Mutating a minibinder against a DUF86 domain-containing protein

The target, a DUF86 domain-containing protein or one domain of it: MRRDNLFIEDLLDAMNKIFKYTKEMDKKEFKKNELVIDAVLRNIEIIGEAANKVSAEMRSDYQDIPWSKMIGLRNIVIHDYFGIDLDIIWEVITVNLPRTKPKIKEILKDYSL

The starting design, a 69-residue minibinder: SVEARVEAIRRALQRFMRLWLRDFDSPASPETLRALDRAERLVRAMEGDPRVALYRRDVEWLRRHIDMA

Here is the predicted structure of the unmutated complex.
């Protein structure tokens, strides 16, 4: 039996690392920083892997979370769709993940009681 | 050429990913679904070619996991 809370914590940890690594950075600086890009891509892969391991029951219970989109982020990294689109990556890490994080945190709040 | 067909698959998947992630919190639009359909057709046209095996796996995964939520 998989424990969904461990995977939820993995999601949050990876998101927080991305935010830490890109803090106070703009898109132009990000696109030029190969070390930060590699660290971000690694954590995007972790997000996709963790989201994929979350049970169907939990995903059904929290349908306002874009599970398949988070799982799909993994394909950007693992398969290197030749010429990774850093503009898309930048929007994911600065808009989409920050909007998703509070929804993920609500799962841990609900289950910590 | 094989190279041109592989590049067409790559571009089709890039376009699909842009559309699919554009509305991160929304179901896949009809345009997004058509982009996946196109990528699937391009991969199928090269059925059996080992150079597209990873793209075939990706397309099969995307079809199984594309959702409306």
């Amino acid at each position: 039996m998989r424990r969904d809370n461990l995977f939820i914590e993995d999601l949050l940890d990876a998101m927080n690392k991305i935010f830490k690594y890109t803090k106070e950075m703009d898109k132009k600086e990000f696109k030029k920083n190969e070390l930060v890009i590699d660290a971000v891509l690694r954590n995007i892969e972790i997000i996709g892997e963790a989201a994929n391991k979350v049970s169907a029951e939990m995903r059904s219970d929290y349908q306002d979370i874009p599970w398949s989109k988070m799982i799909g982020l993994r394909n950007i990294v693992i398969h290197d769709y030749f010429g990774i689109d850093l503009d898309i990556i930048w929007e994911v890490i600065t808009v989409n993940l920050p909007r998703t994080k509070p929804k993920i945190k609500e799962i841990l709040k609900d289950y910590s009681l | 050429s094989v190279e041109a067909r592989v590049e067409a698959i790559r571009r089709a998947l890039q376009r699909f990913m842009r559309l699919w992630l554009r509305d991160f919190d929304s179901p896949a639009s009809p345009e997004t679904l058509r982009a996946l359909d196109r990528a699937e057709r391009l991969v199928r046209a090269m059925e059996g070619d080992p150079r597209v095996a990873l793209y075939r796996r990706d397309v099969e995964w995307l079809r199984r996991h594309i959702d409306m939520a």

The site was a largely helical surface of the target, where hydrophobic residues such as Ile71, Leu73, Ile76 and Ile88 lay among polar and charged ones such as Lys69, His79, Asp85 and Lys103. The binder met it with helix 1, the loop that follows, and helix 3. Nothing here was measured; every structure and outcome was computed. Each mutant was made from the working design, the best one up to that point, and compared with it.

The first mutant was E7Y/W20S/D67T. Binder Trp20, in helix 1, lay against target Ser68, Lys69 and Gly72, while binder Glu7 and Asp67 had no stable contact. Predicted binding fell, and the binder could no longer be placed reliably on the target. Shortening residue 20 is the likeliest cause, although the three mutations cannot be separated.

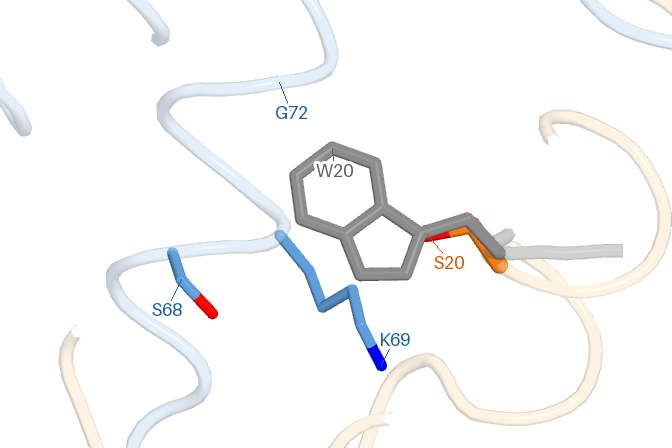
W20S beside target Ser68, Lys69 and Gly72, with the old side chain in gray, the new one in orange and target residues in blue. Dashes in these pictures mark polar contacts in a single prediction; the description keeps to bonds found in a majority of the models.

W61F changed a helix 3 tryptophan that rested on target Ile71 and Gly72. This mutant was predicted to bind about as tightly as the working design and was not kept. The phenylalanine touched target Ile71 and Asn75, and binder His65 also reached that isoleucine, but binder Asp25 lost its salt bridge to target Lys103. A smaller ring apparently sufficed.

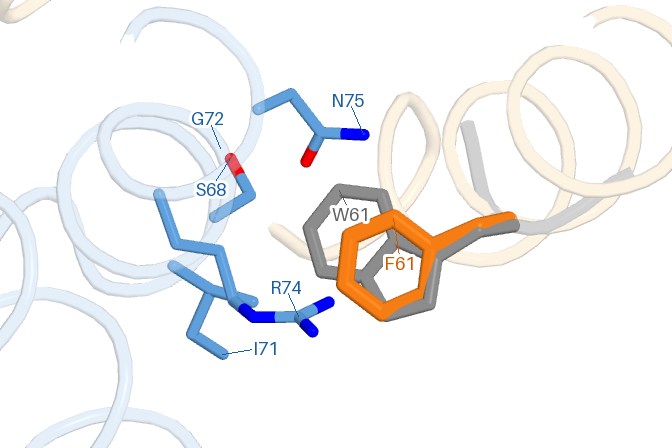
W61F with target Ile71, Gly72 and Asn75.

L13V shortened a helix 1 leucine that had no lasting contact with the target. The prediction classed it as neutral, and it was set aside. Valine made no contact either, so the interface probably had little to gain or lose.

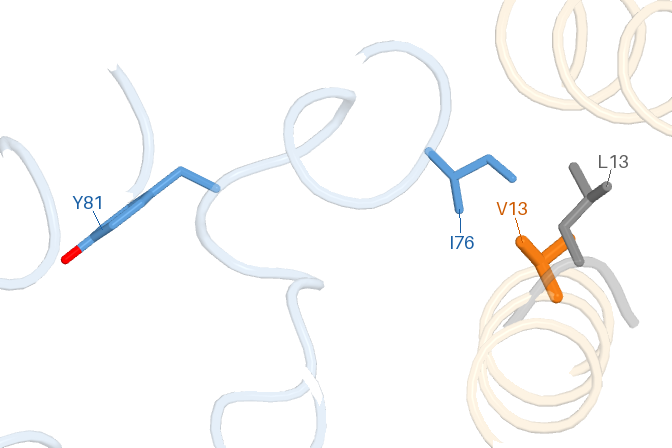
L13V with target Ile76 and Tyr81.

R57E reversed the charge of a helix 3 arginine with no regular partner on the target. The swap was expected to leave an equally good binder, and arginine stayed. The glutamate found no partner either. Elsewhere, binder Met68 met target Ile71 while binder Met17 left target Ile76, changes that may have offset each other.

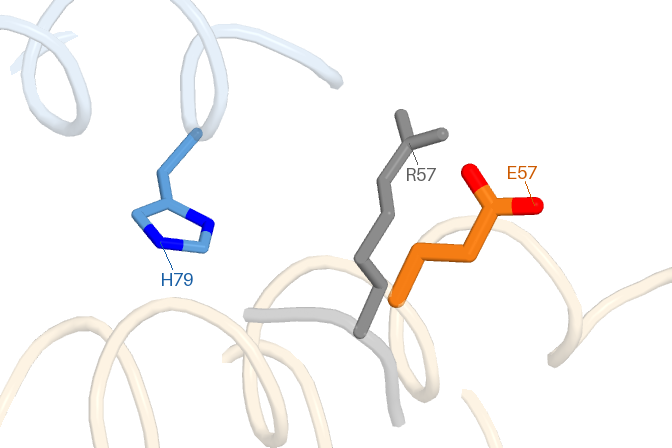
R57E with target His79.

W20D put a short acidic side chain in place of the tryptophan covering target Ser68, Lys69 and Gly72. In the model, binding dropped, and no dependable arrangement of the complex emerged. Although an acid beside a lysine looks attractive, aspartate may be too short to lie along it, and it also tends to destabilize helices.

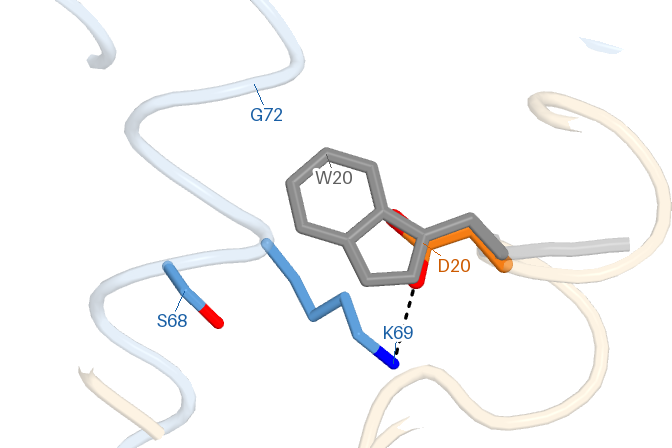
W20D with target Ser68, Lys69 and Gly72.

R10A removed a helix 1 arginine that hydrogen-bonded to the backbone of target Tyr81 and leaned on that residue and neighboring Phe82. The mutant was computed to bind about as well as the working design, which remained unchanged. Alanine replaced none of these contacts, suggesting that they were worth little in this design, as is common for flexible surface side chains.

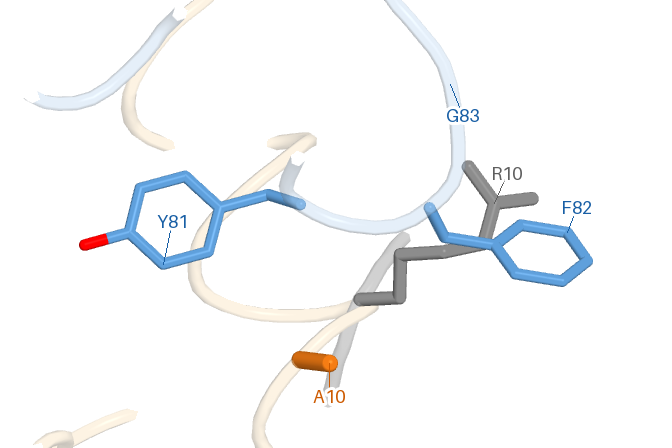
R10A with target Tyr81, Phe82 and Gly83.

W61H placed a smaller, polar ring where the tryptophan had touched target Ile71 and Gly72. Its predicted effect was neutral, and it was not carried forward. The histidine hydrogen-bonded to target Asn75. Binder Leu62, His65 and Met68 picked up contacts, while binder Leu21 lost one with target Lys69. Together with W61F, this suggests that position 61 accepted rings of different size and polarity.

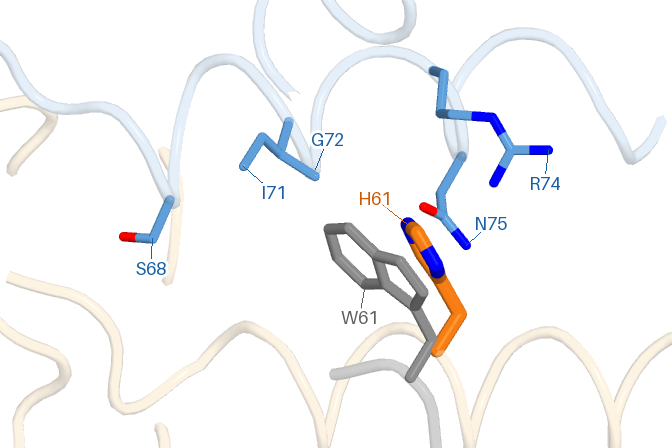
W61H with target Ile71, Gly72 and Asn75.

L13I/L62Y/A69R altered three little-used binder positions. Leu13 in helix 1 and Leu62 in helix 3 had no stable contacts, and the terminal Ala69 only grazed target Gln63. The combination gave a stronger predicted binder and became the working design.

The new isoleucine touched target Tyr81, and the new tyrosine hydrogen-bonded to target Asn75 and Tyr81 while resting against the asparagine. Binder Arg69 formed backbone-to-backbone hydrogen bonds with target Trp67 and Ser68, though binder Met17 lost contact with target Ile76. A broader interface probably explains the gain, but this mutant cannot assign it to any one mutation.

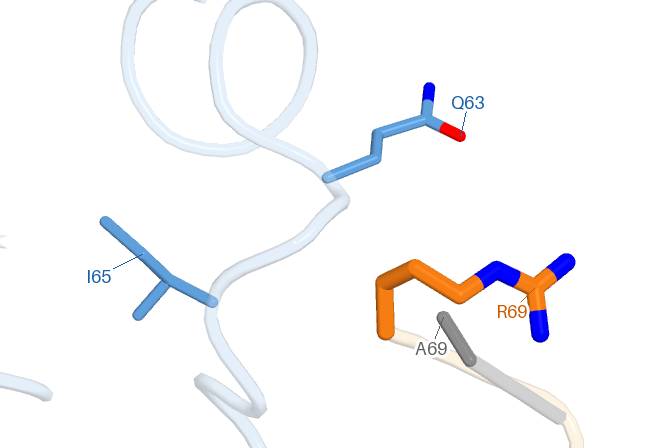
A69R with target Gln63 and Ile65.

H65Y enlarged a helix 3 histidine that sat against target Ser68. Modelled binding declined relative to the working design. The tyrosine only brushed that serine, and new contacts from binder Met68 to target Arg59 and Ser68 did not compensate. The larger ring may have fitted this spot poorly.

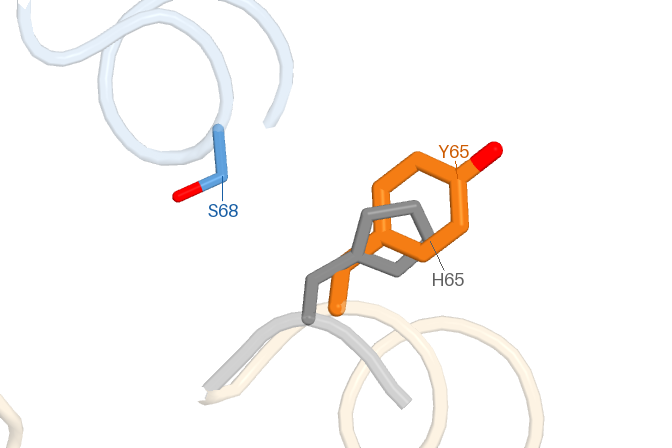
H65Y with target Ser68.

D25R reversed the charge of the binder's loop aspartate, which formed a salt bridge with target Lys103. This mutant was predicted to bind less tightly. The arginine hydrogen-bonded to the backbone of target Asp64 and touched target Pro66 and Lys103, but it brought its positive charge close to the lysine's. Turning attraction into repulsion probably outweighed the added contacts.

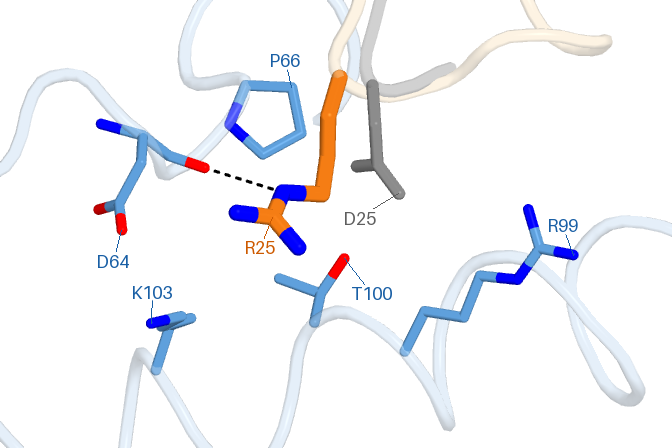
D25R with target Asp64, Pro66 and Lys103.

R18L/W20Y/Y62S changed three interface residues. Binder Arg18 formed a salt bridge with target Asp85 and touched target Ile88, binder Trp20 lay on target Ser68 and Lys69, and binder Tyr62 hydrogen-bonded to target Asn75 and Tyr81. The prediction classed the set as affinity-reducing. The leucine kept only the Ile88 contact, the tyrosine at position 20 kept only Lys69, and the serine held on to nothing. Any of these losses could have contributed.

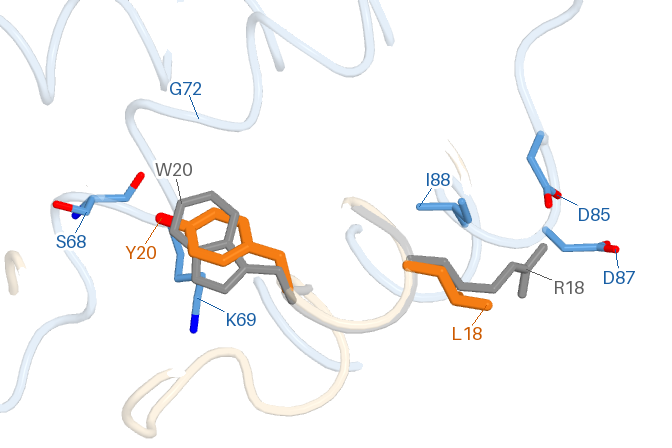
R18L and W20Y with target Ser68, Lys69, Asp85 and Ile88.

D23T replaced the aspartate at the end of helix 1, whose backbone hydrogen-bonded to target Lys69. Threonine was expected to leave a weaker binder. The backbone bond survived, but binder Leu21 lost contact with target Ile76. The aspartate may have offered a favorable charge near the lysine or helped shape the turn out of the helix.

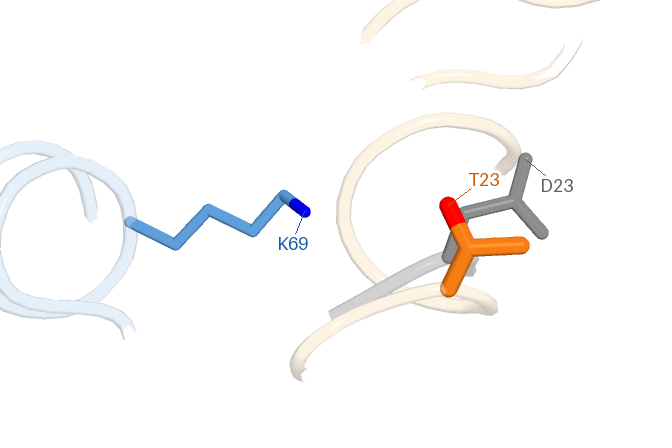
D23T with target Lys69.

Q14Y replaced a helix 1 glutamine that, in the working design, only skimmed target Tyr81 and Asp85. According to the model, binding weakened. Yet the tyrosine lay against target Phe82, Asp85 and Ile88 and hydrogen-bonded to the aspartate, while binder Leu21 lost contact with target Leu73. These contacts do not readily explain the result.

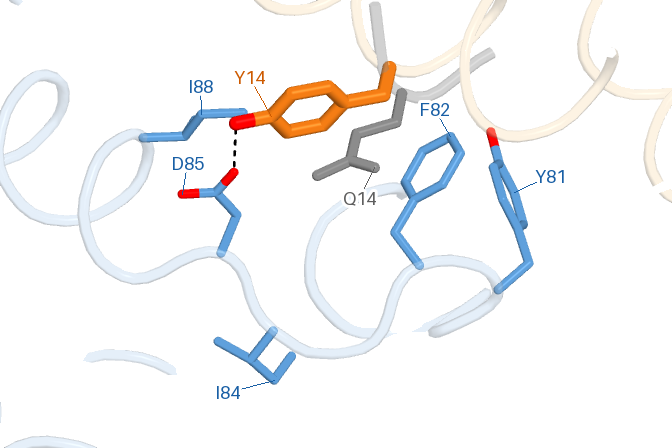
Q14Y with target Tyr81, Phe82, Asp85 and Ile88.

H65E put an acid in place of the histidine resting on target Ser68. The mutant was computed to bind less tightly than the working design. Glutamate kept the contact and added a hydrogen bond to the serine, but binder Arg69 lost its backbone pairing with that same residue. The side-chain bond may have been a poor exchange for the backbone one.

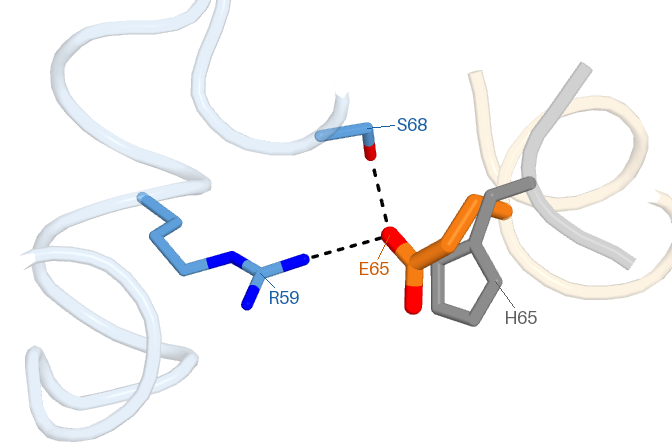
H65E with target Arg59 and Ser68.

Y62S, this time alone, removed the helix 3 tyrosine that hydrogen-bonded to target Asn75 and Tyr81. It was predicted to reduce affinity. Serine also carries a hydroxyl, but it made no lasting contact, presumably because it lacked the ring's reach and surface. This supports a role for position 62 in both triple mutants that changed it.

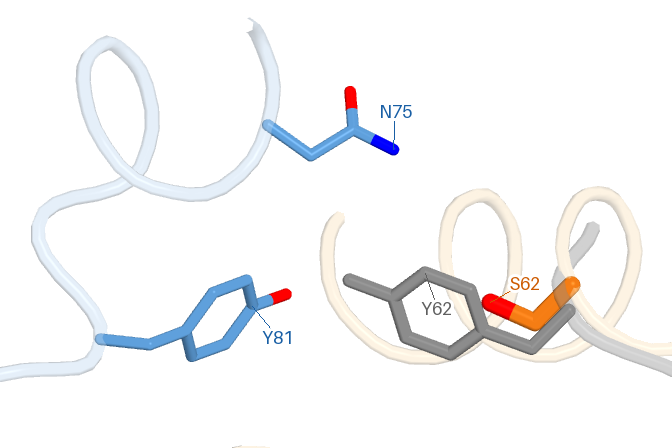
Y62S with target Asn75 and Tyr81.

W20Q exchanged the tryptophan lying on target Ser68 and Lys69 for a neutral, flexible amide. The swap produced a stronger binder in the model and was carried into the working design. Glutamine stayed against the lysine. Binder Arg10 and Gln14 gained hydrogen bonds to the backbone of target Tyr81, while binder Leu21 and Tyr62 gave up some packing.

Position 20 therefore did not need an aromatic ring. Glutamine is longer than serine or aspartate and more at home in a helix, so it may have preserved the useful contact while letting helix 1 settle differently.

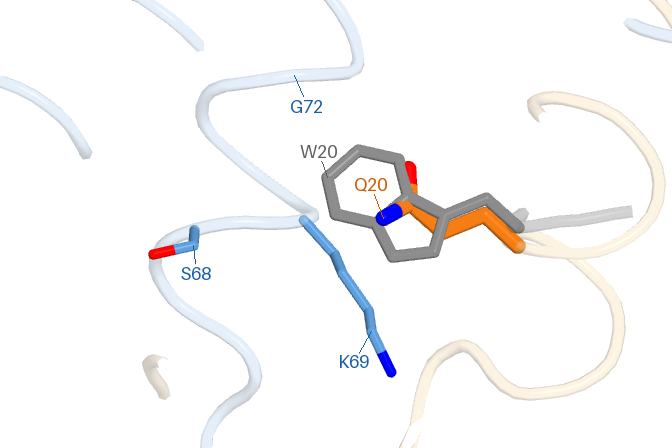
W20Q with target Ser68, Lys69 and Gly72.

D23L put a hydrophobic side chain on the residue whose backbone bonded to target Lys69. Predicted binding fell sharply. That bond again remained, but binder Gln20 came away from the lysine and binder Arg69 lost a backbone hydrogen bond to target Ser68. The arginine also moved clear of the lysine's like charge, evidently without making up the loss. As with D23T, the aspartate's charge or its influence on local shape seems to have mattered.

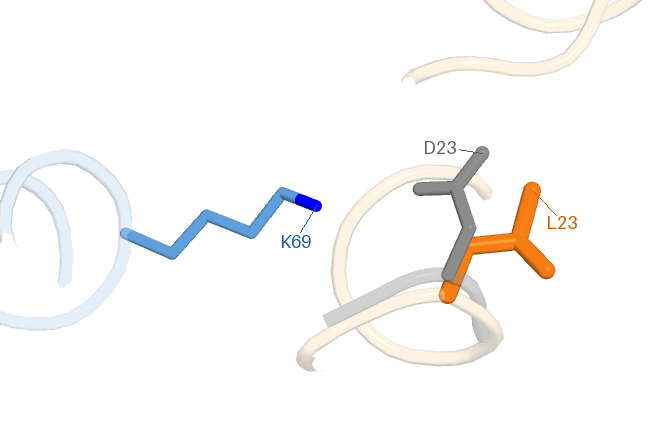
D23L with target Lys69.

F24E placed an acid in the binder's loop, where phenylalanine touched target Pro66, Lys69, Met70, Leu73 and Asn96 and made a backbone hydrogen bond to the lysine. This mutant was predicted to bind more tightly, and it became the working design.

Glutamate kept the backbone bond and formed a salt bridge with target Arg99, and the binder shifted on the site. Its Arg10 paired with target Asp80 and its Ile13 moved onto target Ile76, as helix 1 gave up contacts with target Tyr81. The new charge pairs probably more than repaid the lost hydrophobic packing, although their effect cannot be separated from the shift.

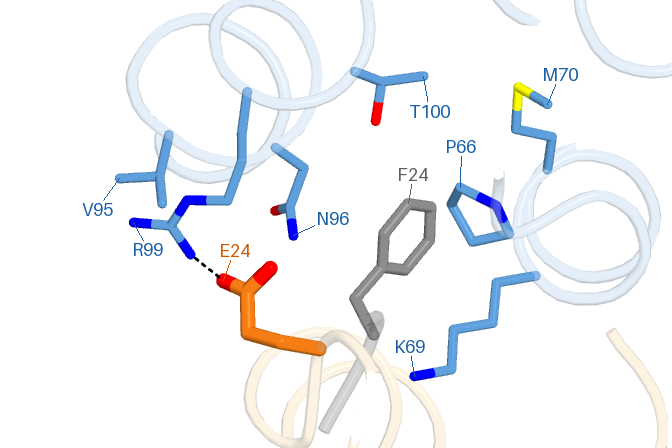
F24E with target Pro66, Lys69, Met70, Asn96 and Arg99.

M17V shortened a helix 1 methionine that lay across target Gly72, Leu73 and Ile76 in the working design. The prediction classed it as affinity-enhancing, and it was kept. Valine made only light contact with target Leu73, Ile76 and Ile88. Binder Asp58 and Tyr62 now rested on target Ile76, which binder Ile13 had left. A smaller side chain may have made room for helix 3 to close onto that isoleucine.

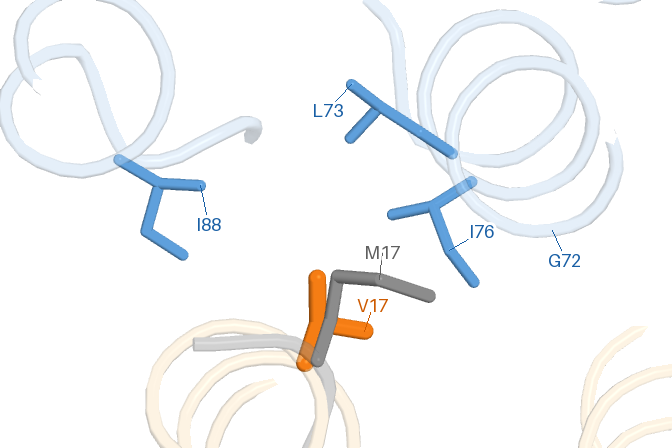
M17V with target Gly72, Leu73, Ile76 and Ile88.

The best design overall carried L13I/M17V/W20Q/F24E/L62Y/A69R. It was predicted to bind far better than the starting design, and its interface was modelled with confidence.

Its sequence: SVEARVEAIRRAIQRFVRLQLRDEDSPASPETLRALDRAERLVRAMEGDPRVALYRRDVEWYRRHIDMR

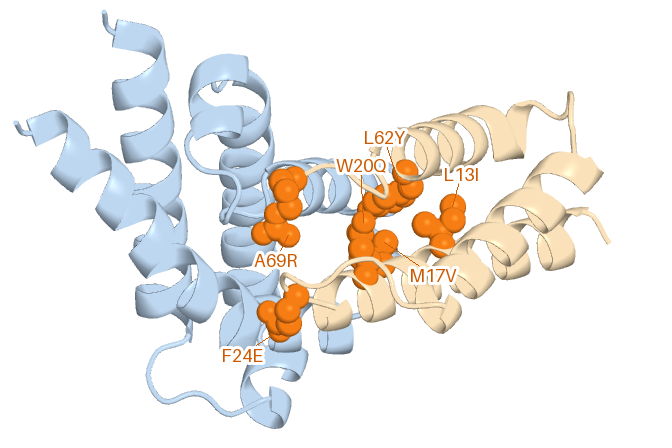
The whole final complex, with the target in pale blue, the binder in pale orange and the side chains that differ from the start as orange spheres.

Against this target, the predictions favored an acidic stretch where the binder's helix 1 turned into the loop. Binder Asp23 and Glu24 held target Lys69 through their backbones, while binder Glu24 and Asp25 paired with target Arg99 and Lys103, respectively. Earlier in helix 1 the charges ran the other way, with binder Arg10 meeting target Asp80 and binder Arg18 and Arg22 meeting target Glu91. Those pairs were seen in the final model but not tested there, and binder Arg10 had been dispensable at the start.

Between these charges, the predictions favored modest side chains on the binder: valine at 17, and glutamine at 14 and 20. On helix 3 they favored a tyrosine at 62, long enough to reach the target and hydrogen-bond, and histidine at 65, while each ring tried at 61 served about equally. Binder Leu54 and Asp58 covered target His79, and the backbone of binder Arg69 paired with target Trp67 and Ser68, though none of these three binder residues was tested alone.

The changes to avoid, according to the predictions, were a positive charge at binder position 25, loss of the aspartate at 23, a short polar residue at 20 or 62, tyrosine at 14, and tyrosine or glutamate at 65. Overall, the modelled site favored matched charges and side chains of suitable reach over added bulk.